Student: The target is an Xcc1710-like domain-containing protein from Chromatiaceae.

Target sequence: MKFAQTEDADSNRVQGYGPQGTQIRDRRYTHALLVSAERLDPDWGPARAEALTPEHIAALLEGDPQVIVIGTGARQVFPDPAVYREAIARGVGVEFMDTGAACRTFNILLAEDRRVVAGLLPY

Starting minibinder: SREEEIQRVRSRLFQIIAEFPDSPEGKALLAAMFEGKFTEKAIKRAKEVPLDIKDKKEFEKAAKELVELLQ

In silico complex, binder last:
């Protein structure tokens, strides 16, 4: 097998991403996904960035992350700051990018042992 | 607002860095963005980097300049 599947299956590293879904631990997810080193919630969030709510952000803030990375689908979208004001008040960075960029950023930060949580919206 | 401008600039840089995931200069910029602060000079320089930049050497030059400006 040409993958390092055993090591990938032992972590929440994103193995693949695209319009057909996000692959983690050899499973493919087609809806909004919360992922961190410790958590994987396939029922976390909305289909589109315009529907993000403060409650979605509050779920990402559980576990006291250093940074939240949000993949907003095929394109980078910036929600109204009121949506993530709690993160700002707690000193947690919230970064918005397209979902592919978010997956790559999440993997980098995870490999550096930073406390990162990703909210990954579908394409 | 000023806070919104900094947020957009920072997230834009995350977007750009993600296109060069194996670049040591990109990783250094990522780290600097956690610890540095966005002065007017850093904001201005960050806005000059094209969102669709494709040339790795040009990206790496810009990343080095931004690391210095964020210090």

Tutor: Every structure and every change in binding here is a prediction, not a measurement.

Student: In the first trial, does S11M raise, lower or preserve binding?

Tutor: It lowers predicted binding. Ser11, on the binder's first helix, sits against target Phe78, Glu95 and Phe96. It hydrogen-bonds to Glu95 and the Phe96 backbone, and through its own backbone to Gln76. Methionine yields no reliable pose, perhaps because it is larger and lacks the hydroxyl.

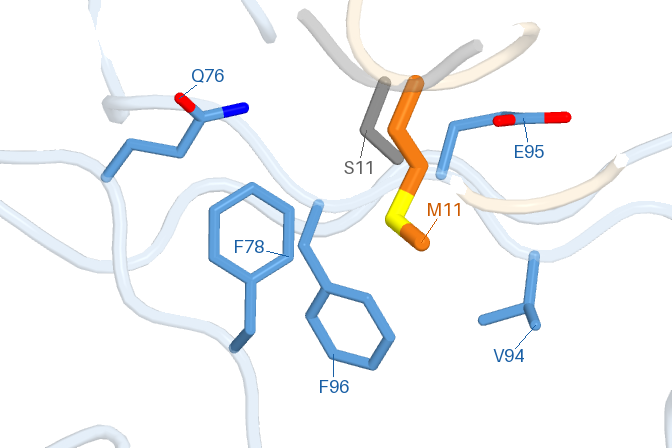
S11M beside target Gln76, Phe78, Val94, Glu95 and Phe96, with the old side chain gray, the new one orange and target residues blue. The close-ups each come from a single predicted structure, whose polar contacts are dashed; the text counts only contacts that most of the models share.

Student: What would you expect S11R to do?

Tutor: Probably weaken binding greatly, according to the prediction. Again the binder cannot be placed with confidence. Arginine could in principle pair with target Glu95, but is probably too long for serine's spot.

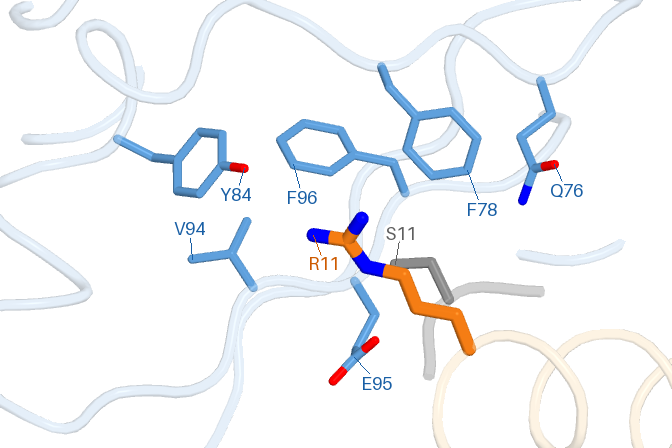
S11R with target Gln76, Phe78, Tyr84, Val94, Glu95 and Phe96.

Student: Does A18Y sacrifice binding strength?

Tutor: Yes, predicted strength falls. Late in the first helix, Ala18 rests on target Ala101 while its backbone hydrogen-bonds to Arg104. Tyrosine trades both for target Ile108, suggesting that the ring cannot fit where the methyl does.

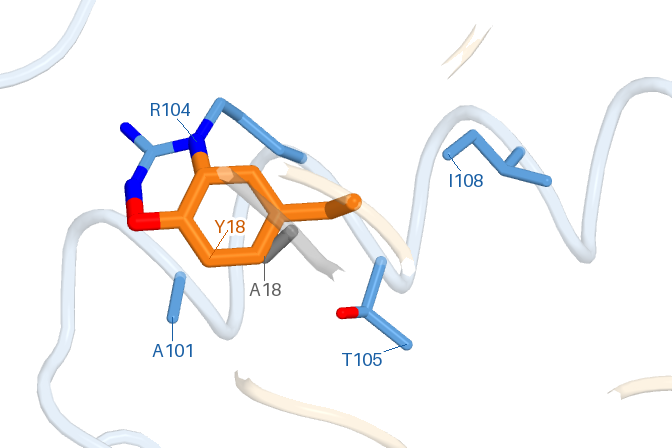
A18Y with target Ala101, Arg104, Thr105 and Ile108.

Student: My colleague thinks F14N binds more poorly than the reference, our best design so far. Is that true?

Tutor: Yes, it is predicted to bind far more poorly. Phe14, on the first helix, lies across target Glu95, Met97 and Thr105. Small, polar asparagine presumably cannot cover that surface, and its pose is uncertain.

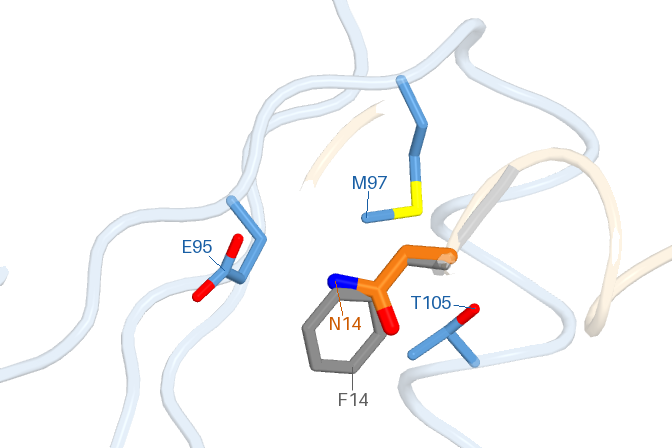
F14N laid onto the earlier design's pose, with target Glu95, Met97 and Thr105.

Student: Should F14K be considered a gain-of-binding substitution?

Tutor: No, the computed loss is large, and no dependable pose emerges. A positive charge near target Glu95 apparently cannot replace the ring's packing.

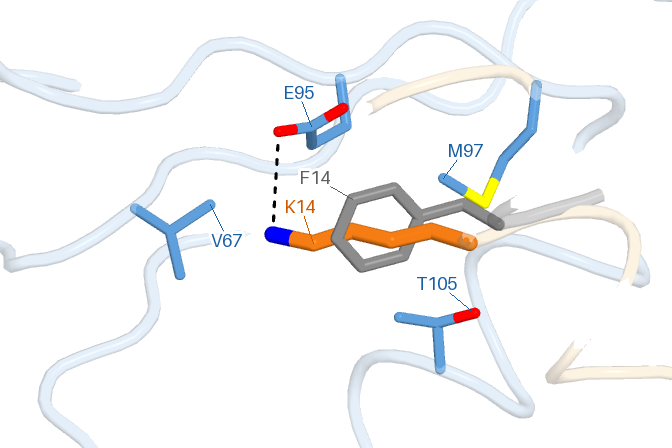
F14K with target Val67, Glu95, Met97 and Thr105.

Student: Does R8V raise, lower or preserve binding?

Tutor: It raises predicted binding and enters the reference. Both arginine and valine at this first-helix position touch target Phe78, so the contacts alone don't explain the gain. A compact nonpolar group may suit that ring better.

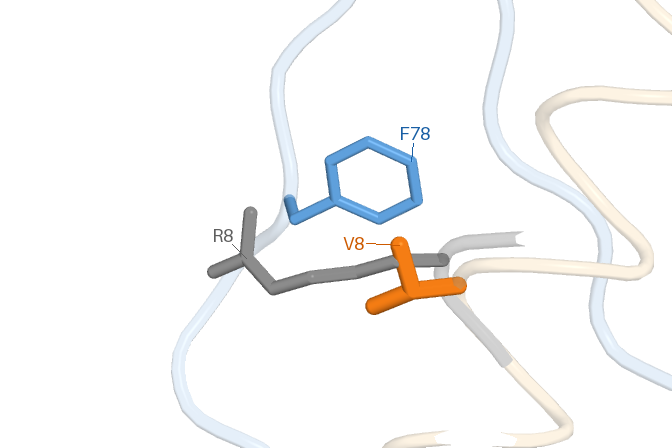
R8V with target Phe78.

Student: What, if anything, should Q15N do to binding?

Tutor: It is expected to weaken it. Gln15, on the first helix, lies against target Gln76 and Met97 and hydrogen-bonds to Asp98's side chain and backbone. Asparagine, a carbon shorter, only grazes them, and binder Ala18 loses its contacts with target Ala101 and Arg104. Reach seems to matter.

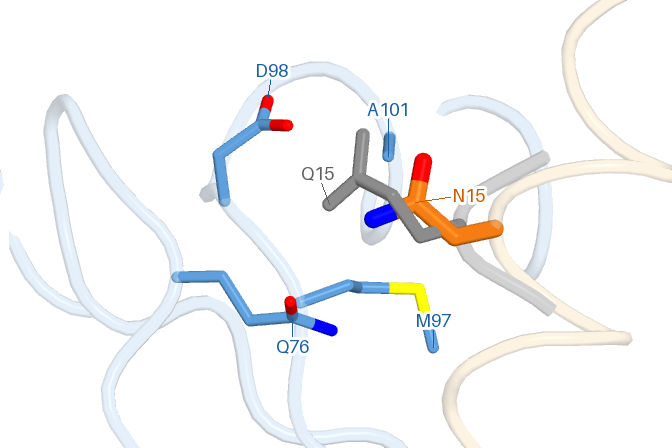
Q15N with target Gln76, Met97, Asp98 and Ala101.

Student: Does Q7I cost binding strength?

Tutor: No, predicted strength improves greatly. Gln7, on the first helix, touches target Tyr84 and hydrogen-bonds to Glu95 and the Val94 backbone. Isoleucine gives up those bonds and nestles among target Tyr84, Ile88, Val94 and Phe96, while the backbone of binder Ser11 gains a bond to target Gln76. Covering this hydrophobic patch probably outweighs the lost bonds. The reference now carries Q7I and R8V.

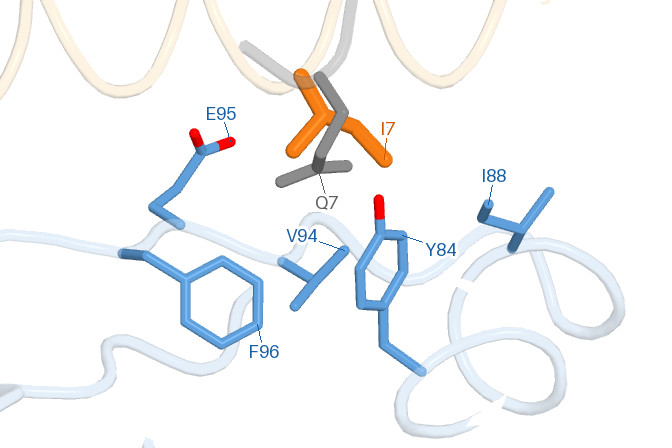
Q7I with target Tyr84, Ile88, Val94, Glu95 and Phe96.

Student: Is my colleague right that V8R binds more poorly than this reference?

Tutor: Yes, in the prediction. Arginine still meets target Phe78, but the bond between binder Ser11 and target Gln76 disappears. Binder Glu19 also leaves the vicinity of like-charged target Asp98, which evidently doesn't compensate. Valine's advantage thus holds alongside binder Ile7.

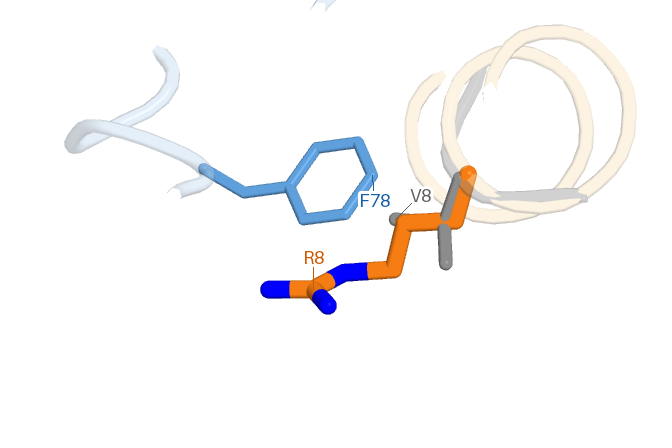
V8R with target Phe78.

Student: Does S11I count as a gain of binding?

Tutor: No, it loses modelled binding. Isoleucine keeps the packing against target Phe78, Glu95 and Phe96 but lacks the hydroxyl's hydrogen bonds. The binder seems to shift: its Glu4 leaves target Pro81 and its Ile7 leaves target Tyr84 and Val94, while contacts form at target Ile108 and Glu112.

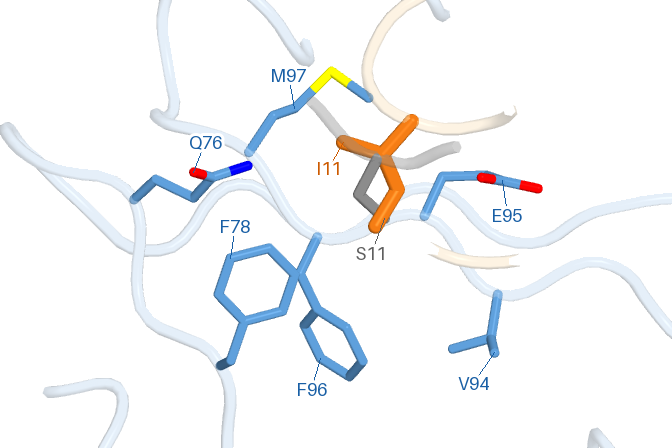
S11I with target Gln76, Phe78, Val94, Glu95, Phe96 and Met97.

Student: Is binding raised, lowered or preserved by F34G?

Tutor: Predicted binding drops sharply. Phe34, on the binder's second helix, fits against target Gln66, Val67, Leu109 and Arg114. Glycine merely brushes Arg114, probably leaving that partly nonpolar site empty, and it may also loosen the helix.

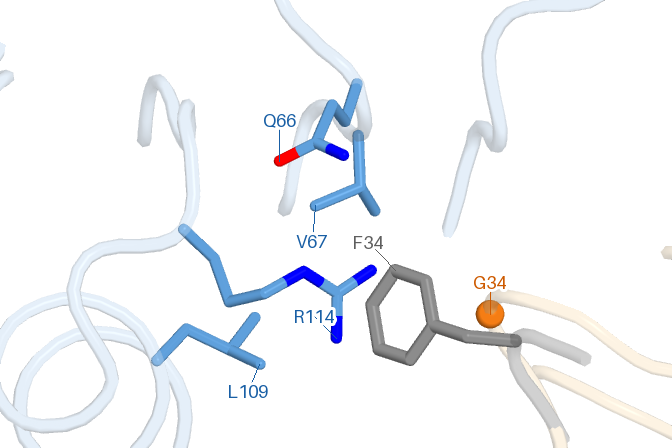
F34G with target Gln66, Val67, Leu109 and Arg114.

Student: What do you expect from I7H?

Tutor: Much weaker predicted binding. Histidine retains target Tyr84, Val94 and Phe96 and adds a hydrogen bond to the Val94 backbone, but loses Ile88. As with glutamine, a polar group seems a poor match for this patch even when it finds a bonding partner.

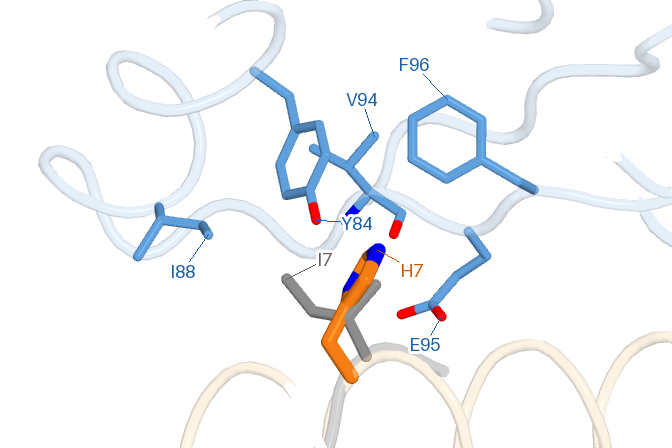
I7H with target Tyr84, Ile88, Val94, Glu95 and Phe96.

Student: Does I7L sacrifice strength?

Tutor: Yes, computed strength declines. Leucine also keeps target Tyr84, Val94 and Phe96, but swaps Ile88 for Phe78. Since it matches isoleucine in size and is similarly nonpolar, the position of the branch likely matters.

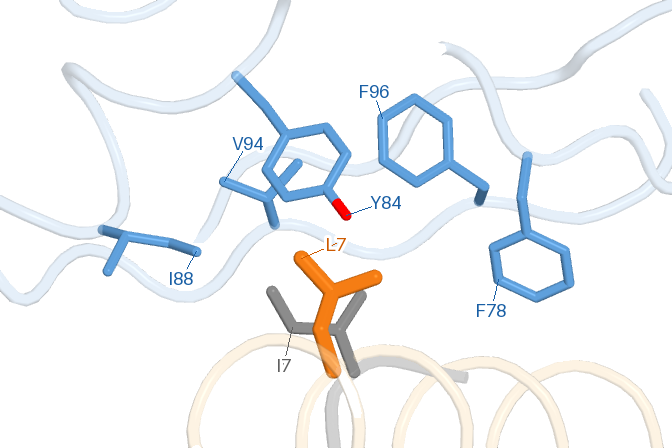
I7L with target Phe78, Tyr84, Ile88, Val94 and Phe96.

Student: My colleague suspects F34N binds less well than the reference. Do you agree?

Tutor: Yes, it is predicted to bind far less well. The ring that meets target Gln66, Val67, Leu109 and Arg114 is gone, and no trustworthy pose remains. Together with glycine, this suggests a need for hydrophobic bulk.

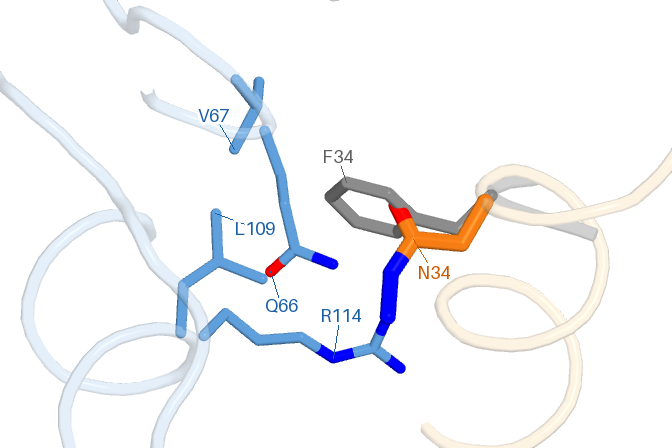
F34N with target Gln66, Val67, Leu109 and Arg114.

Student: Should S11T be considered a gain-of-binding substitution?

Tutor: Yes, it gains predicted binding and joins the reference. Threonine keeps the hydrogen bonds to target Glu95 and the Phe96 backbone, while its packing moves from Phe78 and Phe96 to Met97. A small side chain with both a hydroxyl and a methyl may fill the space best. There are trades elsewhere: binder Ile7 exchanges target Ile88 for Phe78, as leucine does, so that exchange alone is unlikely to explain leucine's result. Binder Gln15 gains target Ala101 but loses its bond to the Asp98 backbone.

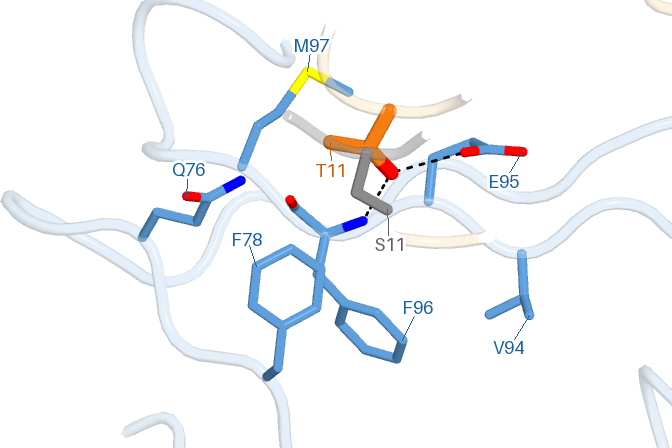
S11T with target Gln76, Phe78, Val94, Glu95, Phe96 and Met97.

Student: Does F14Y raise, lower or preserve binding?

Tutor: It roughly preserves predicted binding, so the reference keeps Phe14. Tyrosine holds the contacts with target Glu95 and Thr105 and adds Leu109, while binder Glu3 reaches target Ile88. The aromatic ring appears to be what counts, with the extra contacts bringing no clear benefit.

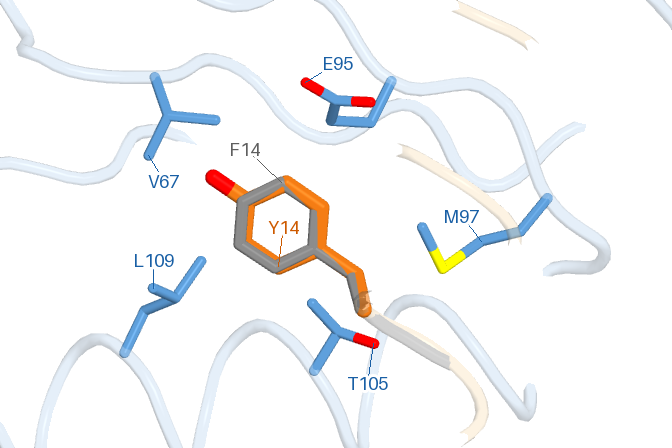
F14Y with target Val67, Glu95, Met97, Thr105 and Leu109.

Student: What would you expect E19Q to do?

Tutor: Probably weaken binding, going by the prediction. Glu19, at the end of the first helix, rests against target Arg104 and forms a salt bridge with it. Glutamine is similar in size but neutral and makes no lasting target contact, which points to the charge.

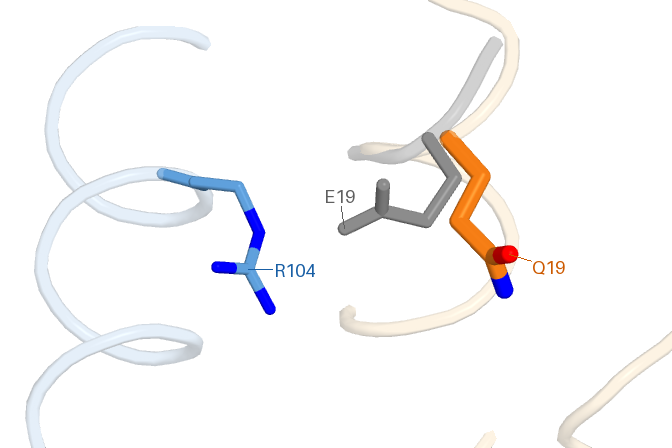
E19Q with target Arg104.

Student: Which design comes out best overall?

Tutor: The one carrying Q7I, R8V and S11T. It is predicted to bind far better than the start, with a confidently modelled interface.

Final sequence: SREEEIIVVRTRLFQIIAEFPDSPEGKALLAAMFEGKFTEKAIKRAKEVPLDIKDKKEFEKAAKELVELLQ

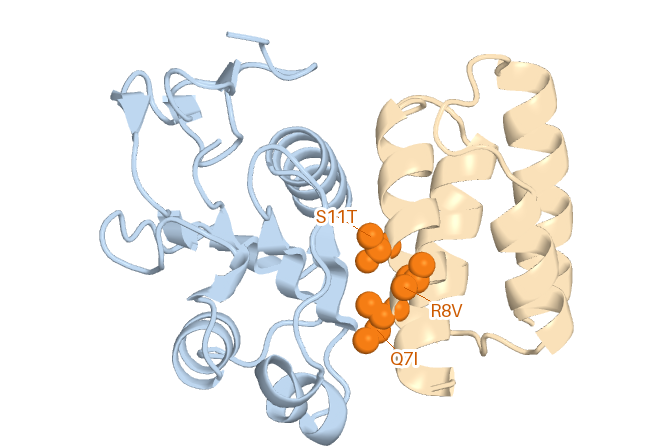
The final complex, with the target pale blue, the binder pale orange and the side chains from Q7I, R8V and S11T as orange spheres.

Student: What does this target want from a binder?

Tutor: The predictions favor nonpolar packing around a small polar center. On the binder's first helix, that means isoleucine at 7 against target Tyr84 and Val94, valine at 8 against Phe78, and threonine at 11 bonding to Glu95 and the Phe96 backbone. Binder position 14 does best with an aromatic ring over target Thr105, and position 34 with phenylalanine against target Val67 and Leu109. Toward target Ala101 and Arg104, the predictions favor glutamine's reach at binder position 15, a small residue at 18 and a negative charge at 19.

They disfavor polar residues or leucine at 7, arginine at 8, larger side chains without a hydroxyl at 11, and losing the ring at 14 or 34.